The target is the sulfur carrier subunit of molybdopterin synthase from Chloroflexota, a small protein involved in making the molybdenum cofactor. Its site combines a helix with neighbouring loops, where several acidic residues lie beside a hydrophobic patch. The binder is a 114-residue nanobody (VHH). All structures and binding effects described here are predicted by computation, and none has been measured.

Target sequence: MQVNFSATYRNITGIRSFELDVNDGDTVSDGIQKILKLYPELRVHWMNEAGELHAHLTVILNKADILSLSEGLDTPLKPDDIFDFVPPVGGG

Starting nanobody: QVQLVESGGGLVQAEGSLRLSCLVSGDGFNTYSIGWYRQAPGKQREFVARILKSGSIDYADSVRGRFTISKDNSKKTLYLQMGSLQPEDTAVYYCRLSSWLGYWGQGTQVTVSS

Predicted complex (target, then binder):
């Protein structure tokens, strides 16, 4: 699947986008964990010290905020899906 | 704190059947997706089946029609009925409750002899 980094995240990782290898049955949460394994420098920006995902992280799956999806972080991923990670506006 | 305990694994002949159970202690049994994964030696852990929090059921193509996932909400127990077992189904089977990081059981060994 395609992964896109906007603004701050592009600067942190040094890349604009990449192809993430996803397995059958991977969820949004699995995909985020795989990205953090590949780009550990994002960890301090995406997770708190307790290892929880920051509530202000905007995760877009195929132009929809995952908070609008009925399965949220458990939403299954498909090979042609697109992640967009958007930094918080005005503070972040 | 959530704990998952799998049981029901064992040795079975090809074309045989097994029923796996996963007892969930703690909160979250009905809040998140719950499912089964498996890992054969030297392979990556692979998805088998899950029940989404909406109640919808997903199966991996390799098990569709042979395996049936179900749960008992009053017992906080997830089940996997495995039929028409083949040697390639040999693996450690893990129960998973999907939160952000996910909770995993310790696994139960299923061995299918040819």
């Amino acid at each position: 699947m395609q992964v896109n980094f906007s603004a701050t995240y592009r600067n942190i990782t040094g890349i604009r986008s990449f192809e993430l290898d996803v397995n059958d049955g991977d969820t949004v949460s699995d995909g985020i964990q795989k990205i953090l394994k590949l780009y550990p420098e994002l960890r301090v920006h995406w997770m708190n010290e307790a290892g929880e995902l920051h509530a202000h992280l905007t995760v877009i799956l195929n132009k929809a905020d995952i908070l609008s999806l009925s399965e949220g972080l458990d939403t299954p991923l498909k090979p042609d899906d697109i992640f967009d990670f958007v930094p918080p506006v005005g503070g972040g | 704190q959530v704990q998952l305990v799998e049981s029901g694994g064992g040795l079975v002949q090809a074309e045989g059947s097994l029923r796996l159970s996963c007892l969930v202690s703690g909160d979250g049994f009905n809040t998140y997706s719950i499912g089964w994964y498996r890992q054969a030696p030297g392979k990556q852990r692979e998805f088998v089946a899950r029940i989404l929090k909406s109640g919808s059921i997903d199966y991996a193509d390799s098990v569709r029609g042979r395996f049936t996932i179900s749960k008992d909400n009053s017992k906080k127990t997830l089940y996997l009925q495995m039929g028409s077992l083949q040697p390639e189904d040999t693996a450690v089977y893990y129960c998973r409750l999907s939160s952000w990081l996910g909770y995993w059981g310790q696994g139960t060994q299923v061995t299918v002899s040819s």

Numbering is sequential along each chain and follows no antibody scheme. In the starting model, the nanobody's CDR1 meets target Asp74 through Ser33, and its CDR2 gathers around target Glu71. Framework Phe47 rests on target Asp24 and Gly25, while CDR3 reaches target helix residues Ser29 to Leu36. All mutations are in the nanobody. Each mutant is built on and compared with the reference, meaning the best design so far, initially the starting sequence.

L101P leaves predicted binding essentially unchanged. Leu101, in CDR3, only grazes target Gly51. Proline makes a backbone hydrogen bond to target Gln33, but the neighbouring Trp100 loses its own to that residue. The exchange may amount to little net gain, and the mutation is not kept.

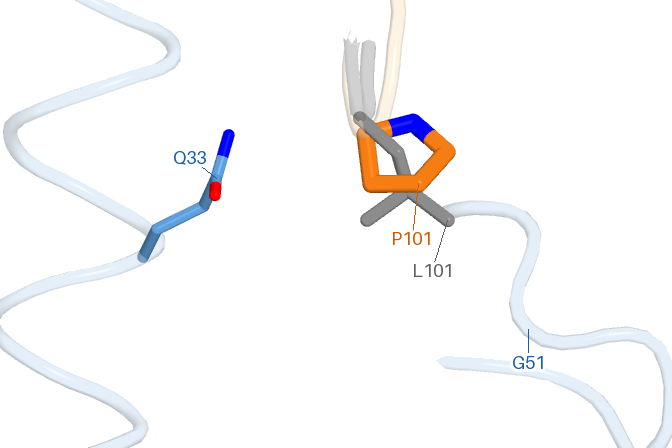
L101P beside target Gln33 and Gly51, with the old side chain in gray, the new one in orange and target residues in blue. Each close-up shows one of several predicted models, with close polar atoms joined by dashes; the discussion ignores those that don't recur across predictions.

The K53G mutant is a poorer predicted binder. Lys53 of CDR2 hydrogen-bonds to the backbone of target Ser70, packs against target Glu71 and also bonds to it through the main chain. With glycine, the complex cannot be modelled reliably. Removing the side chain probably costs both packing and a favorable positive charge near the glutamate, and it may loosen the loop.

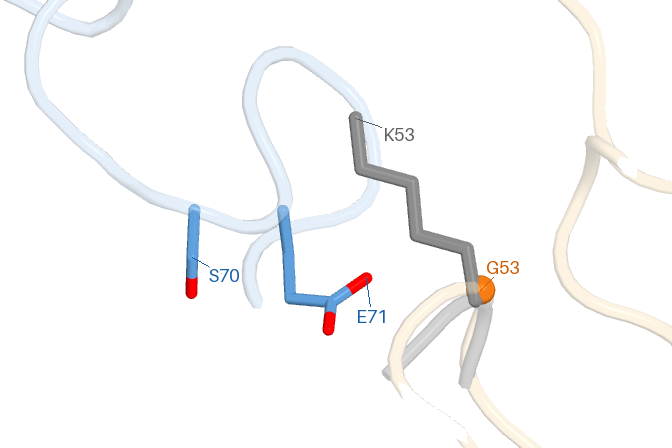
K53G with target Ser70 and Glu71.

S54T ranks level with the reference and is set aside. Threonine retains the hydroxyl of serine and reproduces its side-chain and backbone hydrogen bonds from CDR2 to target Glu71, so the added methyl group appears to be tolerated. Elsewhere, the nanobody's Trp100 gains a backbone bond to target Ser29 and stops packing on target Glu52.

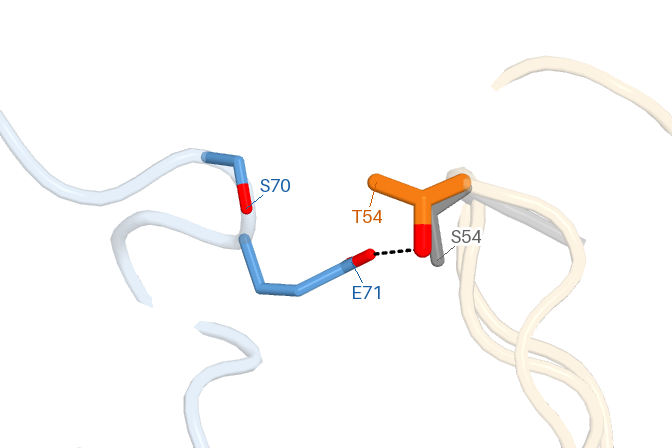
S54T with target Ser70 and Glu71.

With L101F, predicted binding is again about the same. The phenyl ring lies against target Gly51 and Glu52, where leucine made only marginal contact. Covering this polar edge of the site seems to be worth little, and Leu101 stays.

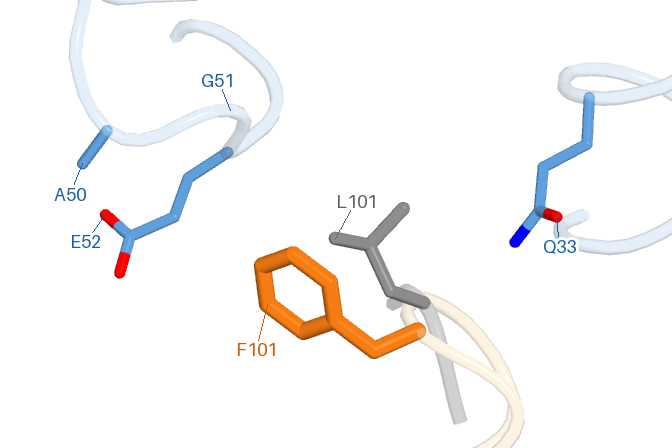
L101F near target Gln33, Ala50, Gly51 and Glu52.

W100F is inferior by the score. Trp100 of CDR3 packs against target Ser29, Ile32, Gln33, Leu36, Met47, Glu52 and Leu53, and its indole NH hydrogen-bonds to the backbone of target Gly51. Phenylalanine is smaller and has no such donor, and the mutant yields no dependable binding pose. Aromatic character alone appears insufficient for this pocket.

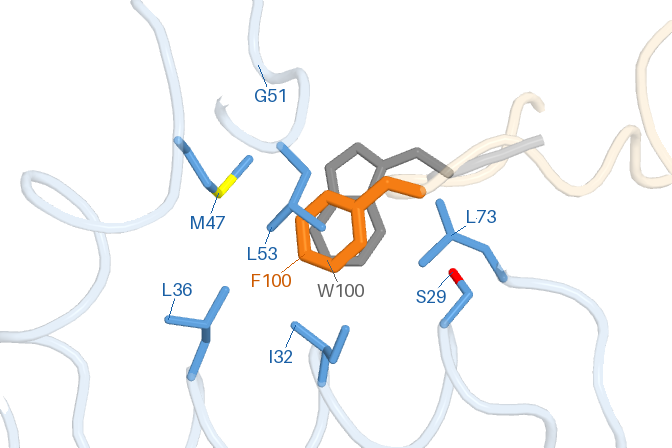
W100F among target Ser29, Ile32, Leu36, Met47, Gly51, Leu53 and Leu73.

Predicted binding is weaker for S99R. Ser99 of CDR3 only brushes target Ser29, so little direct contact is at stake, yet the arginine mutant has no well-defined placement on the target. The contacts do not explain the loss, although a long side chain might crowd the loop next to Trp100.

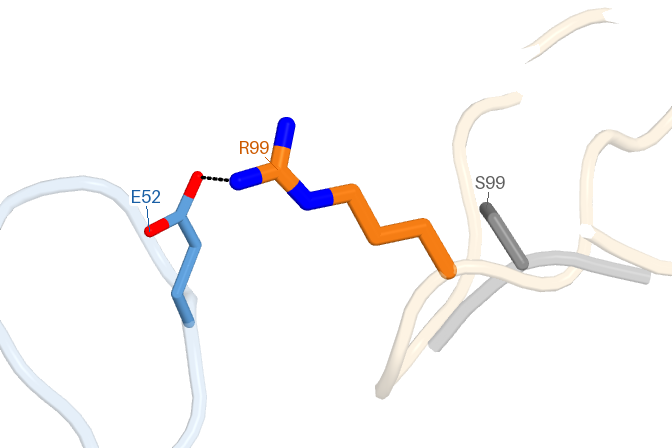
S99R with target Glu52.

W100V ranks lower than the reference, and its complex is too uncertain to interpret. Valine is hydrophobic, but it can neither reach across the pocket from target Ile32 to Met47 and Leu53 nor donate a side-chain bond to target Gly51. Together with W100F, this suggests that the pocket calls for the size of the indole, its NH, or both.

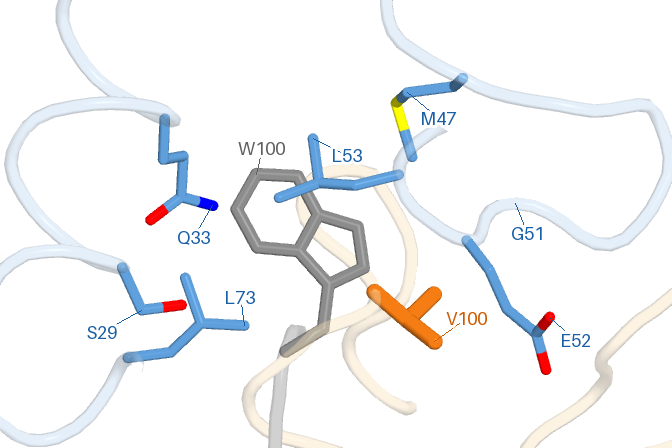
W100V among target Ser29, Gln33, Met47, Gly51, Glu52, Leu53 and Leu73.

S33N reduces predicted binding. The nanobody's Ser33 sits against target Asp74 and hydrogen-bonds to it through both hydroxyl and backbone. Asparagine can also donate hydrogen bonds, but the mutant is not docked with confidence. Its larger amide probably does not fit such a close approach.

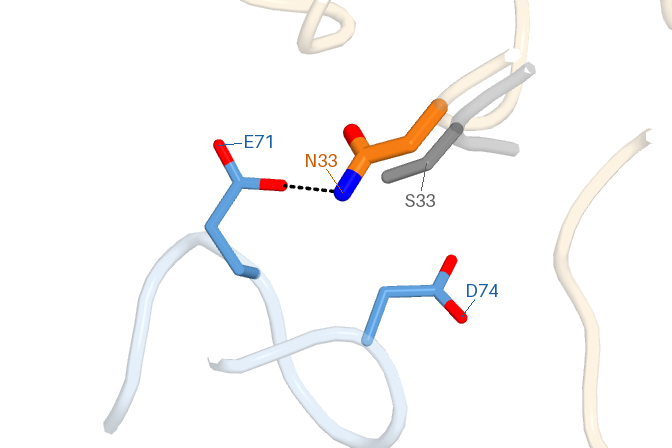
S33N with target Glu71 and Asp74.

L101I makes no appreciable difference to the ranking and is not adopted. Isoleucine skims target Gln33 and Gly51, much as leucine skimmed Gly51. In this background, position 101 seems indifferent to the shape of its nonpolar side chain.

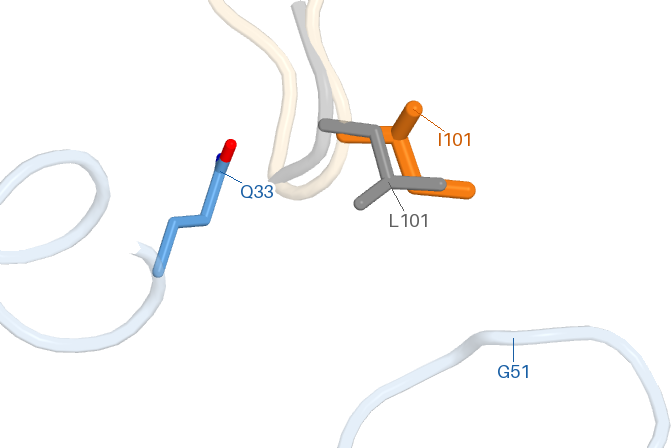
L101I with target Gln33 and Gly51.

S33K gives a poorer predicted binder. Lysine could in principle pair with target Asp74, but no trustworthy pose emerges to replace the serine's hydrogen bonds and packing. As with asparagine, lack of room is a likely cause, and a complementary charge does not compensate.

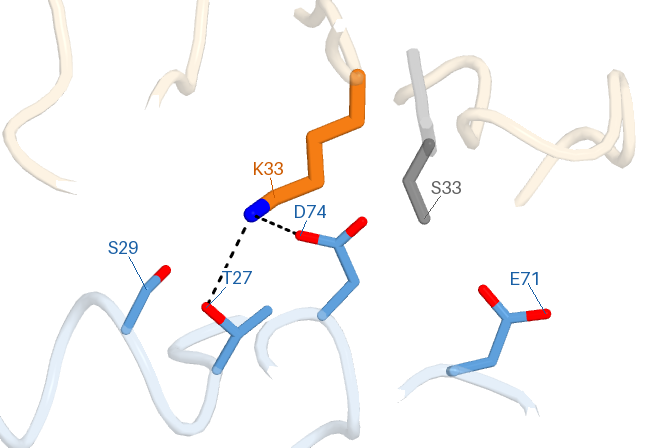
S33K near target Thr27, Ser29, Glu71 and Asp74.

S98G improves predicted binding. Position 98 of CDR3 makes only slight contact with target Asp74, whether it is serine or glycine. The differences lie further along the loop: Ser99 and Trp100 both gain backbone hydrogen bonds to target Ser29, while Trp100 no longer packs on target Glu52. Glycine allows a wider range of backbone angles and may let the loop settle against the helix. This mutant becomes the reference.

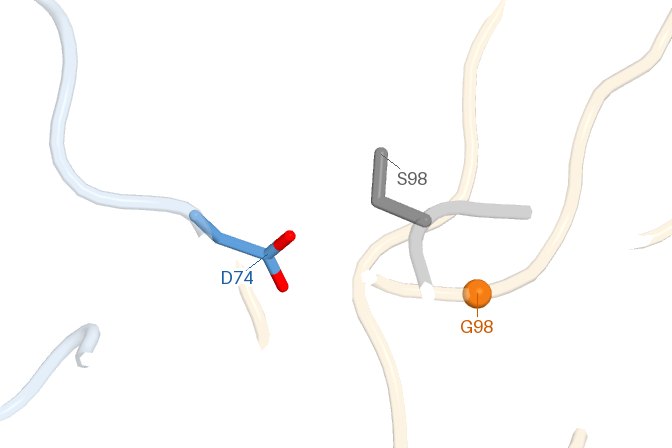
S98G with target Asp74.

L101P, now on the S98G background, is superior by the score. Here Leu101 packs on target Gln33, and proline replaces that contact with a backbone hydrogen bond. Trp100 gives up its backbone bonds to target Ser29 and Gln33. However, the nanobody's Tyr37 gains a hydrogen bond to the backbone of target Gly25, its Leu52 packs on target Pro76, and its Ser99 backbone bonds to target Asp74.

The same mutation was neutral alongside Ser98, so its benefit appears to depend on Gly98. One reading is that glycine permits a loop shape that proline then stabilizes. S98G/L101P is carried forward as the reference.

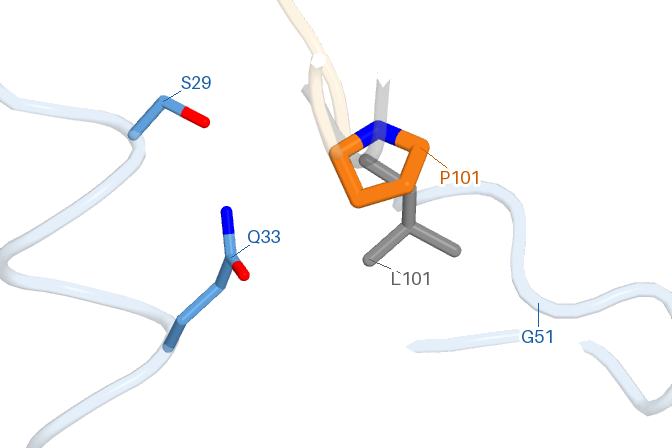
L101P on the S98G background, with target Ser29, Gln33 and Gly51.

Predicted binding is greatly reduced by R96M. Arg96, at the base of CDR3, forms a salt bridge with Asp30 on the target helix. Methionine is also long and flexible but carries no charge, and it keeps no lasting contact with the target. The missing ion pair is the likely cause.

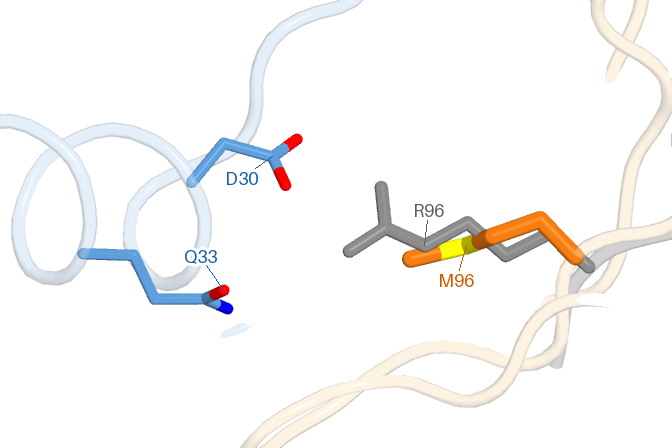
R96M with target Asp30 and Gln33.

L52Y is a better predicted binder. Tyrosine at this CDR2 position packs on target Glu71 and Pro76, as leucine did, while the nanobody's Arg50 loses its packing on target Gly25 but keeps its hydrogen bond there. No new partner accounts for the gain. A broad aromatic ring may simply cover the proline and the aliphatic part of the glutamate more fully. The reference is now L52Y/S98G/L101P.

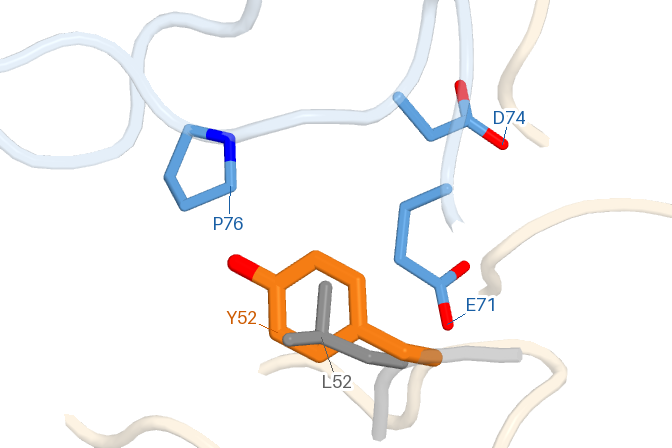
L52Y with target Glu71, Asp74 and Pro76.

R50T ranks far lower. Arg50 of CDR2 hydrogen-bonds to the backbone of target Gly25, and with threonine the nanobody's position on the target becomes uncertain. Threonine is probably too short to make that bond, and it also removes a positive charge facing an acidic surface.

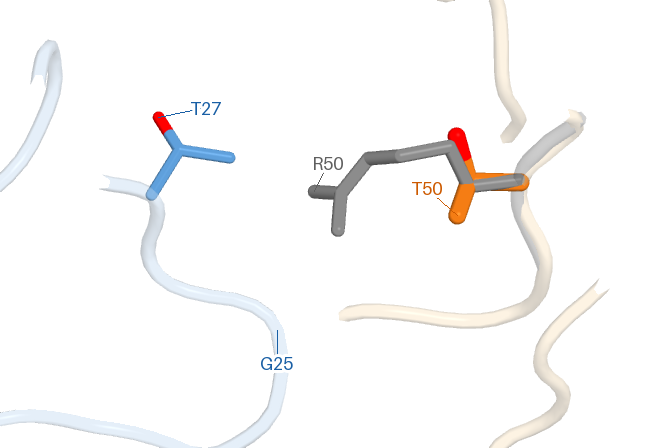
R50T laid onto the pose of the preceding reference, with target Gly25 and Thr27.

With P101G, predicted binding is weaker. The backbone bond from Pro101 to target Gln33 gives way to one from glycine to target Ser29. Since a hydrogen bond is still made, the loss may instead reflect greater loop flexibility once the proline ring is gone.

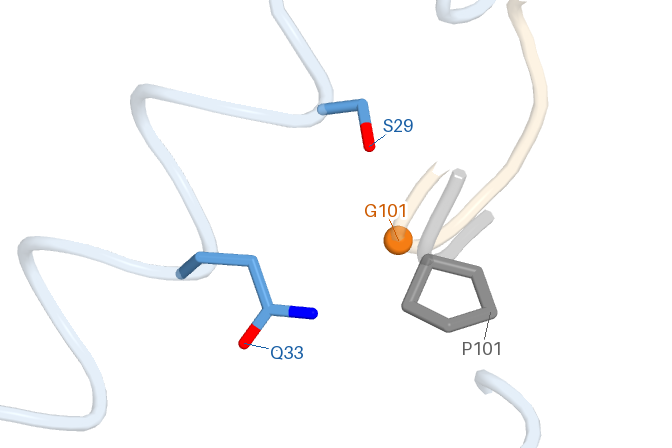
P101G with target Ser29 and Gln33.

P101R is inferior by the score. Arginine forms a salt bridge with target Glu52 in place of proline's backbone bond to target Gln33, and Trp100 recovers its own bond to Gln33. These contacts look favorable but do not make up for proline. This fits the idea that, in the Gly98 loop, position 101 matters mainly for backbone shape.

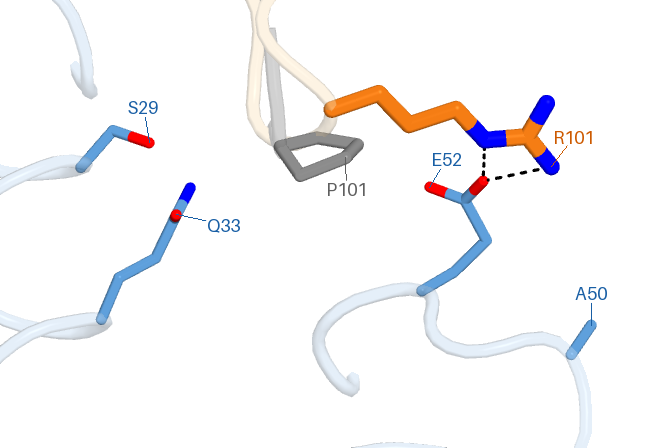
P101R near target Ser29, Gln33, Ala50 and Glu52.

S33R weakens predicted binding sharply. The close, hydrogen-bonded fit of the nanobody's serine against target Asp74 is lost, with no credible pose in its place. Asparagine, lysine and arginine are all larger than serine and all rank lower, which points to a size limit regardless of charge.

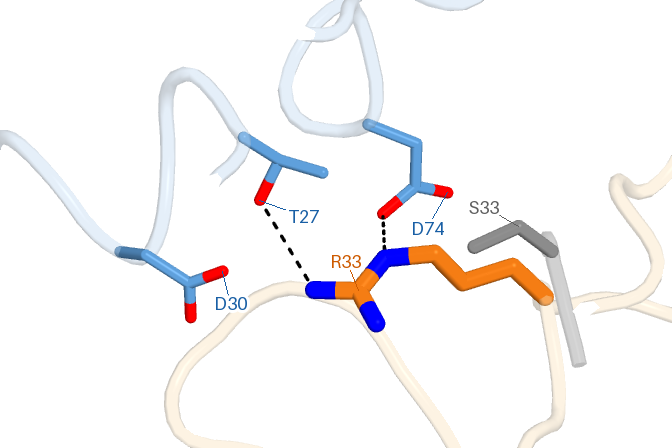
S33R near target Thr27, Asp30 and Asp74.

R96T is a much poorer predicted binder. The salt bridge to target Asp30 disappears, and threonine forms no persistent contact of its own. Neither a long nonpolar residue nor a short polar one substitutes for Arg96, suggesting that this position needs a positive charge with enough reach.

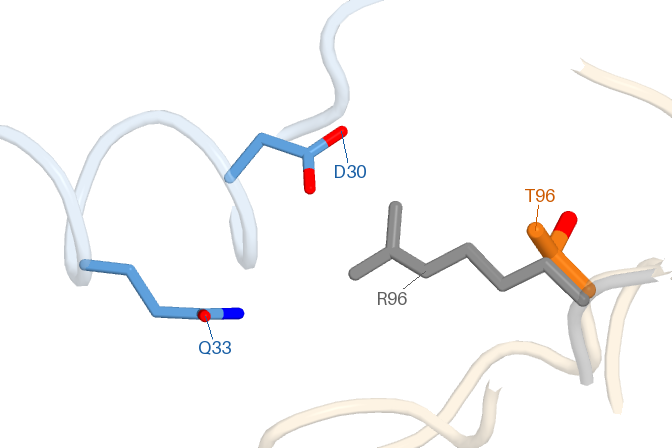
R96T with target Asp30 and Gln33.

The best design overall is L52Y/S98G/L101P. It ranks far higher than the starting nanobody, and its interface is modelled with moderate confidence.

Final sequence: QVQLVESGGGLVQAEGSLRLSCLVSGDGFNTYSIGWYRQAPGKQREFVARIYKSGSIDYADSVRGRFTISKDNSKKTLYLQMGSLQPEDTAVYYCRLGSWPGYWGQGTQVTVSS

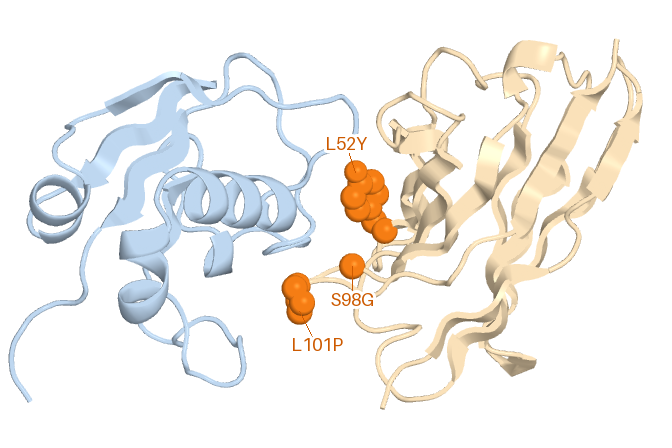
The whole final complex, with the target in pale blue, the nanobody in pale orange and the side chains that differ from the start as orange spheres.

Against this target, the predictions favor a tryptophan at nanobody position 100, filling the pocket lined by target Ile32, Leu36, Met47 and Leu53 and bonding to the backbone of target Gly51. They favor long, positive side chains at Arg96, Arg50 and Lys53, which engage target Asp30, Gly25 and Ser70/Glu71, respectively. Small hydroxyl residues suit the close approaches to acidic groups: serine at position 33 for target Asp74, and serine or threonine at position 54 for target Glu71. Tyrosine is preferred to leucine at position 52, over target Glu71 and Pro76. In CDR3, Gly98 combined with Pro101 is favored, apparently for the loop shape the pair allows.

The predictions argue against shrinking Trp100, removing the positive side chains at positions 50, 53 and 96, or enlarging Ser33. They also discourage adding positive charge merely because the site is acidic, since lysine at position 33 and arginine at positions 33, 99 and 101 all reduce predicted binding.